The target, a helix-turn-helix domain protein from Flavobacteriaceae: MKSEIQLSVINIIRELRNDNDLSQAGFADIIGVSYGMIGNIESTKFSHKYTIEQLQKATQFFSFPFERLFMSELEASKNKREVIDLLIERIKIYDR

The starting binder, a 112-residue nanobody: EVQLVESGGGLVQAGGSLRLSCVASGITISGKNLAWYRQPPGNERDWVATISKAGTSYADSVKGRFTVSRDNAKNTLYLQMNSLEPEDTATYYCWDPGSRIWGQGTLVTVSS

Modelled complex:
């Protein structure tokens, strides 16, 4: 079962994928995962999630700041130290 | 066929302002994530700003000085550049990840 933060991150990536008219298979090719893996990650039925490396590839492709996967626009506008501390905290929760 | 055409570049003195435009055809920009990049002379393209449904984001070097926006009726992406510095000198490109299309770029030269 996916955690709240995992669902939130997955939903952001799914919206980016849909907004750019990419199929699950097309996106799998972009980030270098097997056919069907995106479907498993996006399904509430499974516990699959993106690895941090896969998230970095996805955000690089979409030109989307990595930290915005884990925090709001307002949170990301704080000073660098605050953003880094929050990012570390939320990545730890995501990876549990 | 998807096309992105940038305009609005030119020579400007430090401290000045410019607004760049990127007119899209072959796609509807409403709701898409779109980005501005810049390539300083002799260097790699650097990310500048992104607009998406989730809001806007900026590189640290331009935060507070640059604003990305769009006009859906004109199918146009904008970059408002204020308080320009010589280090902002570059060719500016708009980028659509979904179609993997770059514009041809518009040159901005900031003199001291």

The site combines target helix residues D19, N20, F61, F62 and R68 with a loop made of S63, F64 and P65. The nanobody meets it with all three CDR loops, while its framework residues Y37 and W47 rest against target S63 and P65. Numbering is sequential along each chain, with no antibody scheme applied. Every structure here, and every gain, loss or tie, is a computational estimate rather than a measurement.

Each candidate applies one or more swaps to the parent sequence, the best design so far. The first, K53R in CDR2, is predicted to be very harmful. The original lysine lies against target D19 and forms a salt bridge with it. Arginine keeps the positive charge, yet the model finds no reliable way to dock this variant, so the contacts leave the loss unexplained.

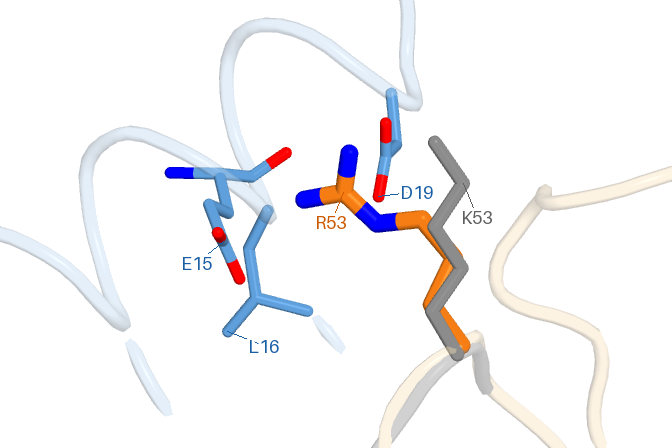
K53R overlaid on the parent's pose, with the old side chain in gray, the new one in orange and target E15, L16 and D19 in blue. Dashes in these pictures mark polar contacts in a single prediction; a bond that most other predictions lack is treated as absent in the text.

K53Y is also predicted to be severely damaging. Tyrosine puts a neutral ring where a flexible, charged chain pairs with target D19. No convincing complex emerges, perhaps because the ring is a poor partner for that acid.

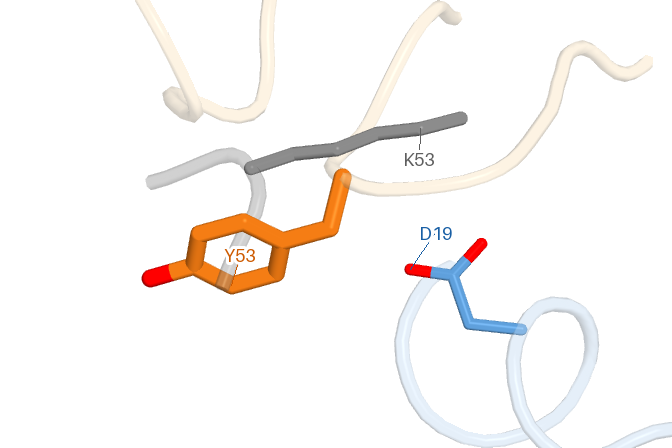
K53Y beside target D19.

The triple swap S57M+W95T+G98N is predicted to be harmful. The nanobody docks differently: position 57 leaves target P65 for I30 and F61, and position 98 trades its backbone hydrogen bond to target N20 for bonds to D21 and S23. Binder W95 donates a hydrogen bond to target S63 in the parent, whereas the much smaller T95 finds no lasting partner. Any of the three swaps could be behind the shift.

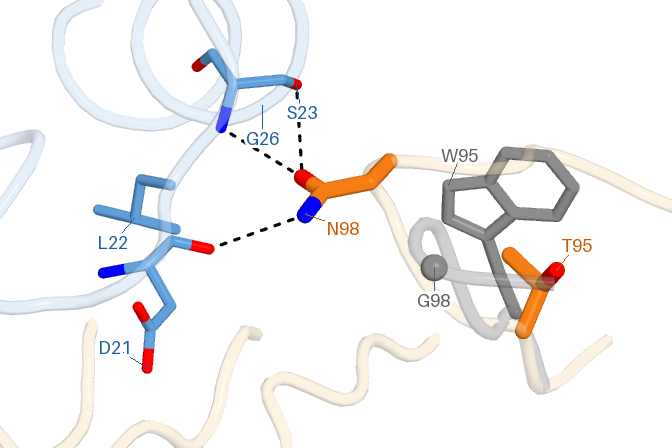
G98N and W95T near target D21, L22, S23 and G26, with the old binder overlaid on the new pose.

S52T+S57D+R100S is predicted to be highly damaging. In the parent, S52 only grazes target F64, R100 brushes target I30 and F61, and S57 sits against target P65. The candidate removes a positive charge, adds a negative one and cannot be placed with confidence. Charge may matter, but the swaps cannot be judged separately.

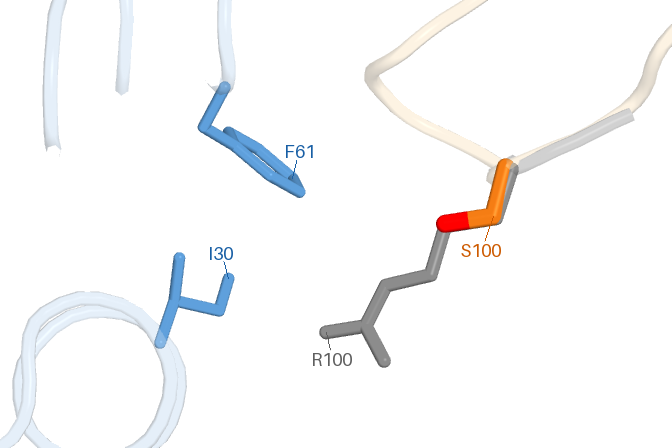
R100S overlaid on the parent's pose, near target I30 and F61.

S52Y+S57A+G98A is predicted to be strongly advantageous, and it becomes the parent sequence. Where serine hardly reaches the target, Y52 lays its ring against F64 and hydrogen bonds to R68, using both halves of tyrosine's chemistry. A57 keeps the contact with target P65, while A98 loses glycine's backbone bond and only skims target N20 and F61.

Elsewhere, binder N33 leaves target L16 and engages N20 more closely, K32 loses its bond to N20, and K53 still touches D19 but without the salt bridge. The tyrosine is a tempting explanation for the gain, though it arrives with two other swaps and cannot take the credit alone.

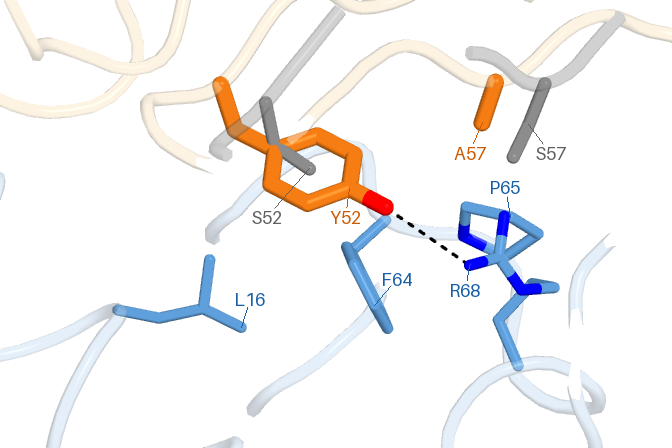
S52Y and S57A with target L16, F64, P65 and R68.

On this new parent, Y52D is predicted to be very harmful. Aspartate could in principle pair with target R68, but it is short and has no ring to set against F64. The variant has no dependable binding mode, which suggests that a complementary charge cannot replace tyrosine's reach and packing.

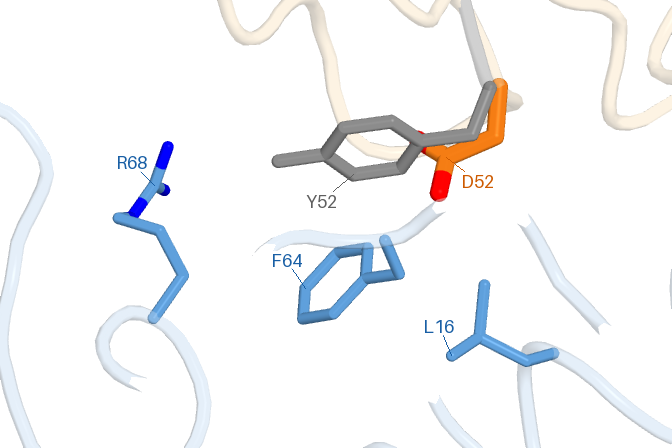
Y52D overlaid on the parent's pose, with target L16, F64 and R68.

The combination N33S+T50I+A98W is predicted to be severely damaging. In the parent, N33 hydrogen bonds to target N20 and the backbone of F62, and T50 to the backbone of target S63. Serine shortens the first side chain, isoleucine removes the hydroxyl of the second, and tryptophan adds bulk where A98 makes only glancing contact. Docking becomes uncertain, with no single swap identifiable as the cause.

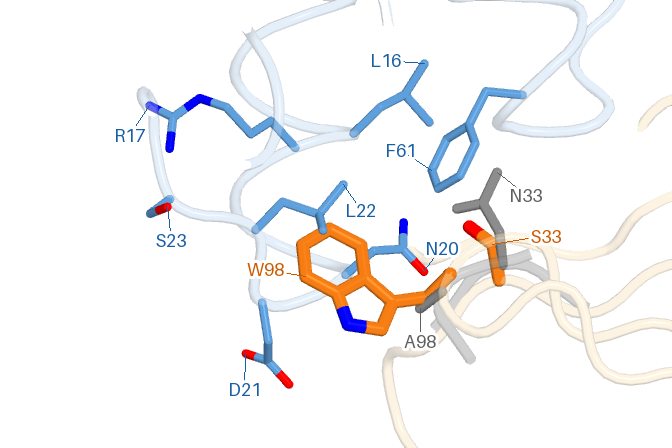
N33S and A98W overlaid on the parent's pose, among target residues including L16, N20 and F61.

A35T is predicted to be highly harmful too. Binder A35 just brushes target S63, the residue that Y37, T50 and W95 all hydrogen bond to. With threonine there is no credible complex, possibly because its branched side chain crowds that polar cluster.

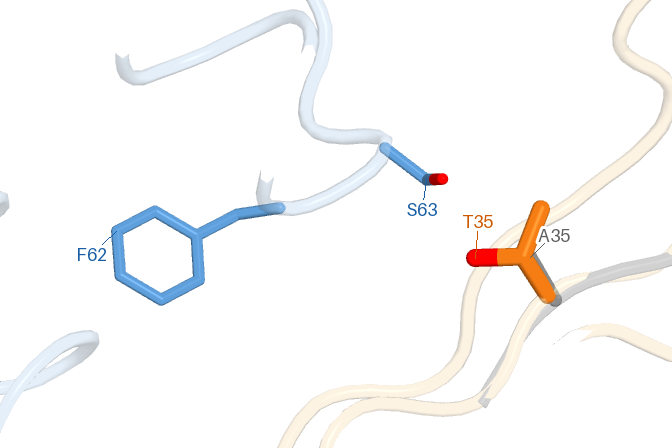
A35T overlaid on the parent's pose, next to target F62 and S63.

Back in CDR2, K53I is predicted to be very damaging. Even without its salt bridge, the parent's lysine lies against target D19. Isoleucine is shorter, branched and nonpolar, probably an awkward neighbor for a carboxylate, and the model cannot settle on a placement.

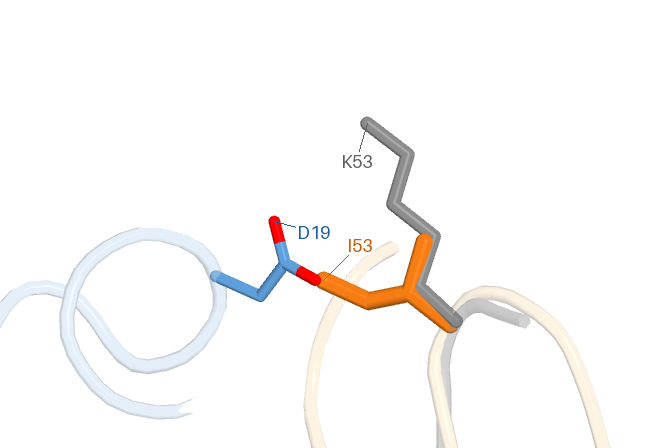
K53I overlaid on the parent's pose, facing target D19.

In CDR3, P97T is predicted to be strongly harmful. Proline rests on target F62, offering a nonpolar surface while restricting the motion of its own loop. Threonine is more polar and frees the backbone, and either change might explain why no reliable complex forms.

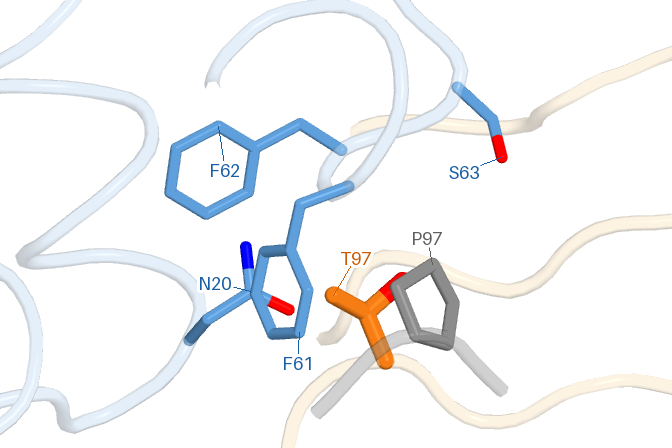
P97T with target N20, F61, F62 and S63.

K53R, now made on the parent carrying S52Y+S57A+G98A, is predicted to be helpful and is carried forward. Lysine merely touches target D19 here, while arginine keeps that contact and forms salt bridges with both D19 and E15. Its broad charged group seems well suited to two acids a helical turn apart. The same swap fares very badly on the starting design, so its value evidently depends on the surrounding sequence.

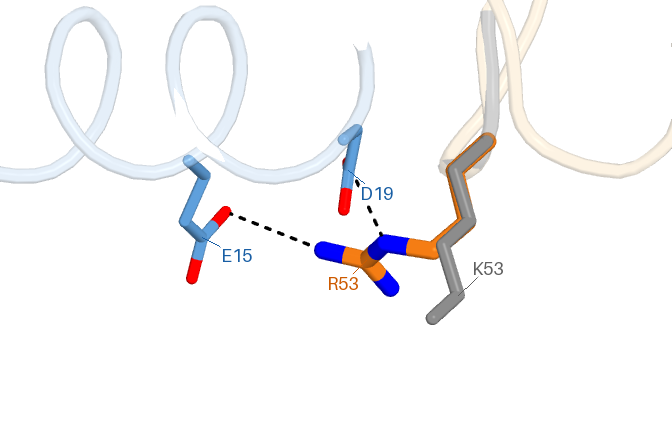
K53R with target E15 and D19.

A57E is predicted to be severely harmful. Alanine's methyl group sits against target P65, and replacing it with a long acidic chain leaves no trustworthy docking, even with target R68 nearby. Limited room or the cost of burying a charge could be responsible.

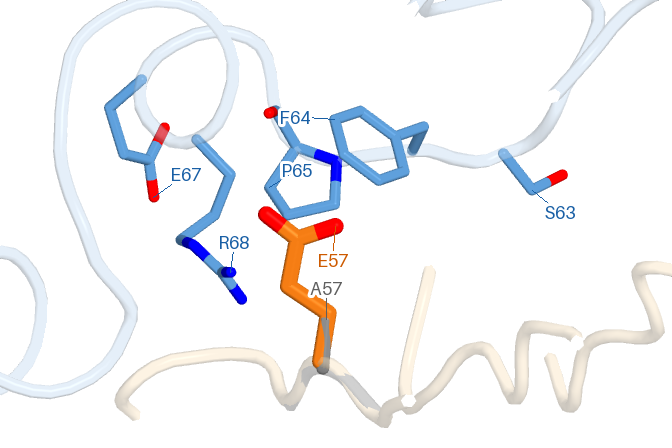
A57E overlaid on the parent's pose, near target S63, F64, P65, E67 and R68.

In CDR1, N33T is predicted to be advantageous, and it joins the parent sequence. Threonine keeps both the backbone and side-chain hydrogen bonds to target N20, but gives up asparagine's packing there and its bond to the F62 backbone. New contacts appear elsewhere: the backbone of binder T56 bonds to target R68, binder K63 bonds to the backbone of target A76, and binder A98 settles against N20. The compact side chain may let the whole nanobody seat better.

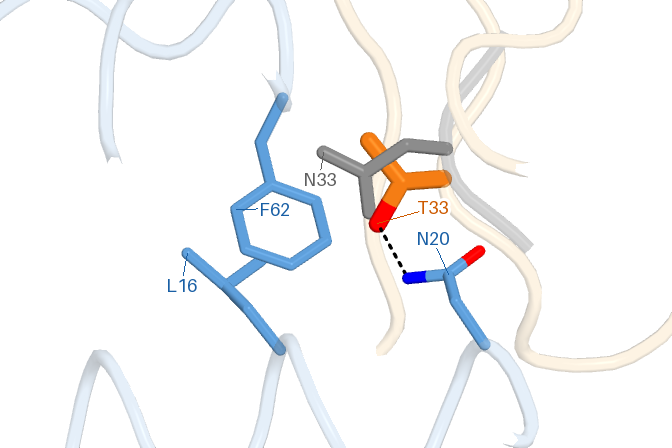
N33T with target L16, N20 and F62.

At the same position, T33Y is predicted to be highly damaging. Tyrosine also has a hydroxyl, but carries it at the far end of a large ring, probably too far out to reproduce threonine's bond to target N20. The model gives it no clear binding mode.

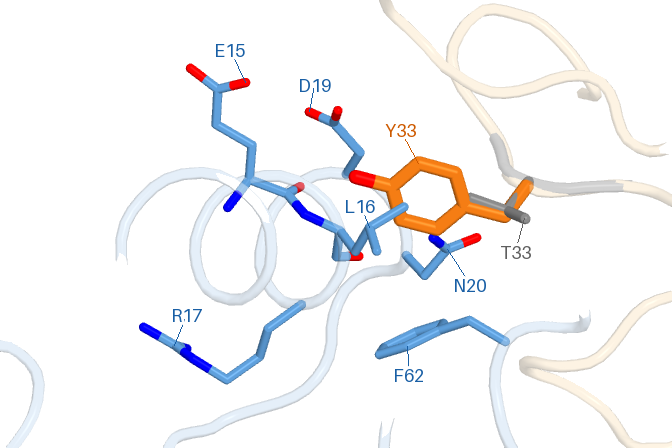
T33Y overlaid on the parent's pose, among target residues including L16, D19, N20 and F62.

T33Q+W95S+P97L is predicted to be very harmful. It alters three contacts at once: the hydrogen bonds from T33 to target N20, the bond from W95 to target S63, and the packing of P97 against target F62. No convincing complex remains, and the loss cannot be divided among the swaps.

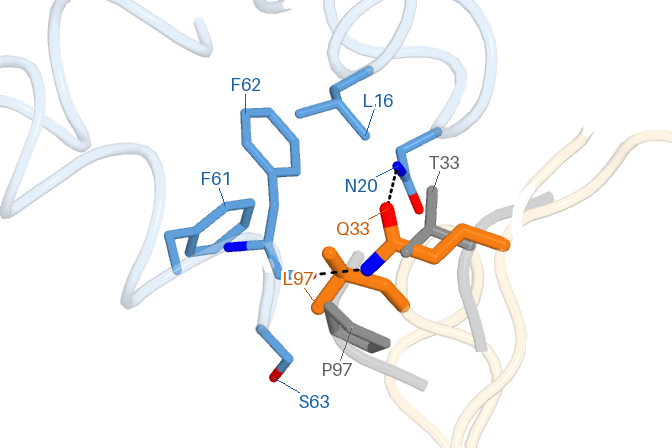
T33Q and P97L with target L16, N20, F61, F62 and S63.

The reversion A57S is predicted to be tolerated, coming out about level with the parent sequence, which keeps its alanine. Serine holds the contact with target P65 and adds a hydrogen bond to R68, while binder K32 regains its bond to target N20. The extra bonds bring no clear benefit, perhaps because they only replace bonds to water.

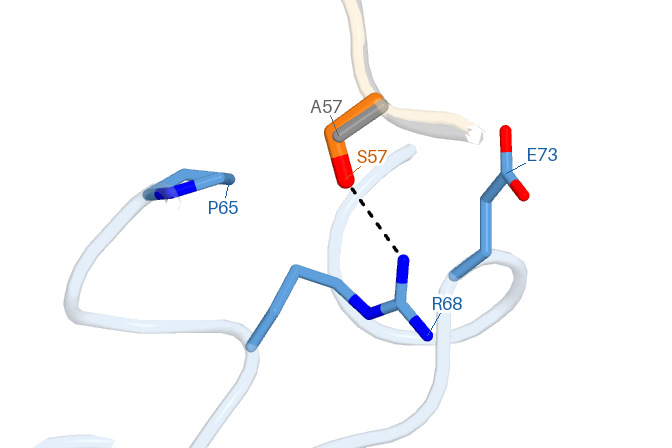
A57S with target P65, R68 and E73.

The best design overall carries N33T+S52Y+K53R+S57A+G98A and is predicted to be far better than the start: EVQLVESGGGLVQAGGSLRLSCVASGITISGKTLAWYRQPPGNERDWVATIYRAGTAYADSVKGRFTVSRDNAKNTLYLQMNSLEPEDTATYYCWDPASRIWGQGTLVTVSS

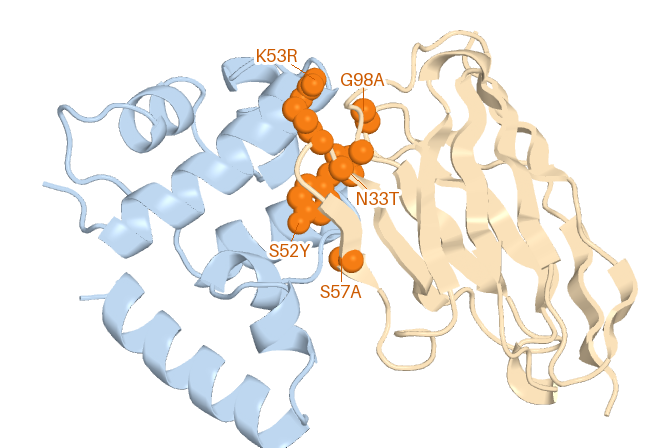
The whole final complex, with the target in pale blue, the binder in pale orange and side chains that differ from the start as orange spheres.

Against this target, the predictions favor a binder that holds both the F62 to P65 stretch and the helix bearing D19 and N20. Binder Y37, T50 and W95 surround target S63 with hydrogen bonds, P97 covers target F62, and W47 meets target P65 together with a small residue at 57, either alanine or serine. At binder position 52 they favor tyrosine, which in the final complex packs against target L16 and F64 and bonds to R68. Position 33 does best with a compact polar partner for target N20, threonine ahead of asparagine. Position 53 calls for a positive charge facing target D19, with arginine favored only once S52Y+S57A+G98A is in place.

The predictions argue against acids at binder positions 52 and 57, tyrosine or isoleucine at 53, a bulky ring at 33, and threonine in place of A35 or P97. They also favor caution around lightly touching residues: A35 scarcely meets the target, yet even a modest enlargement there is expected to be very costly.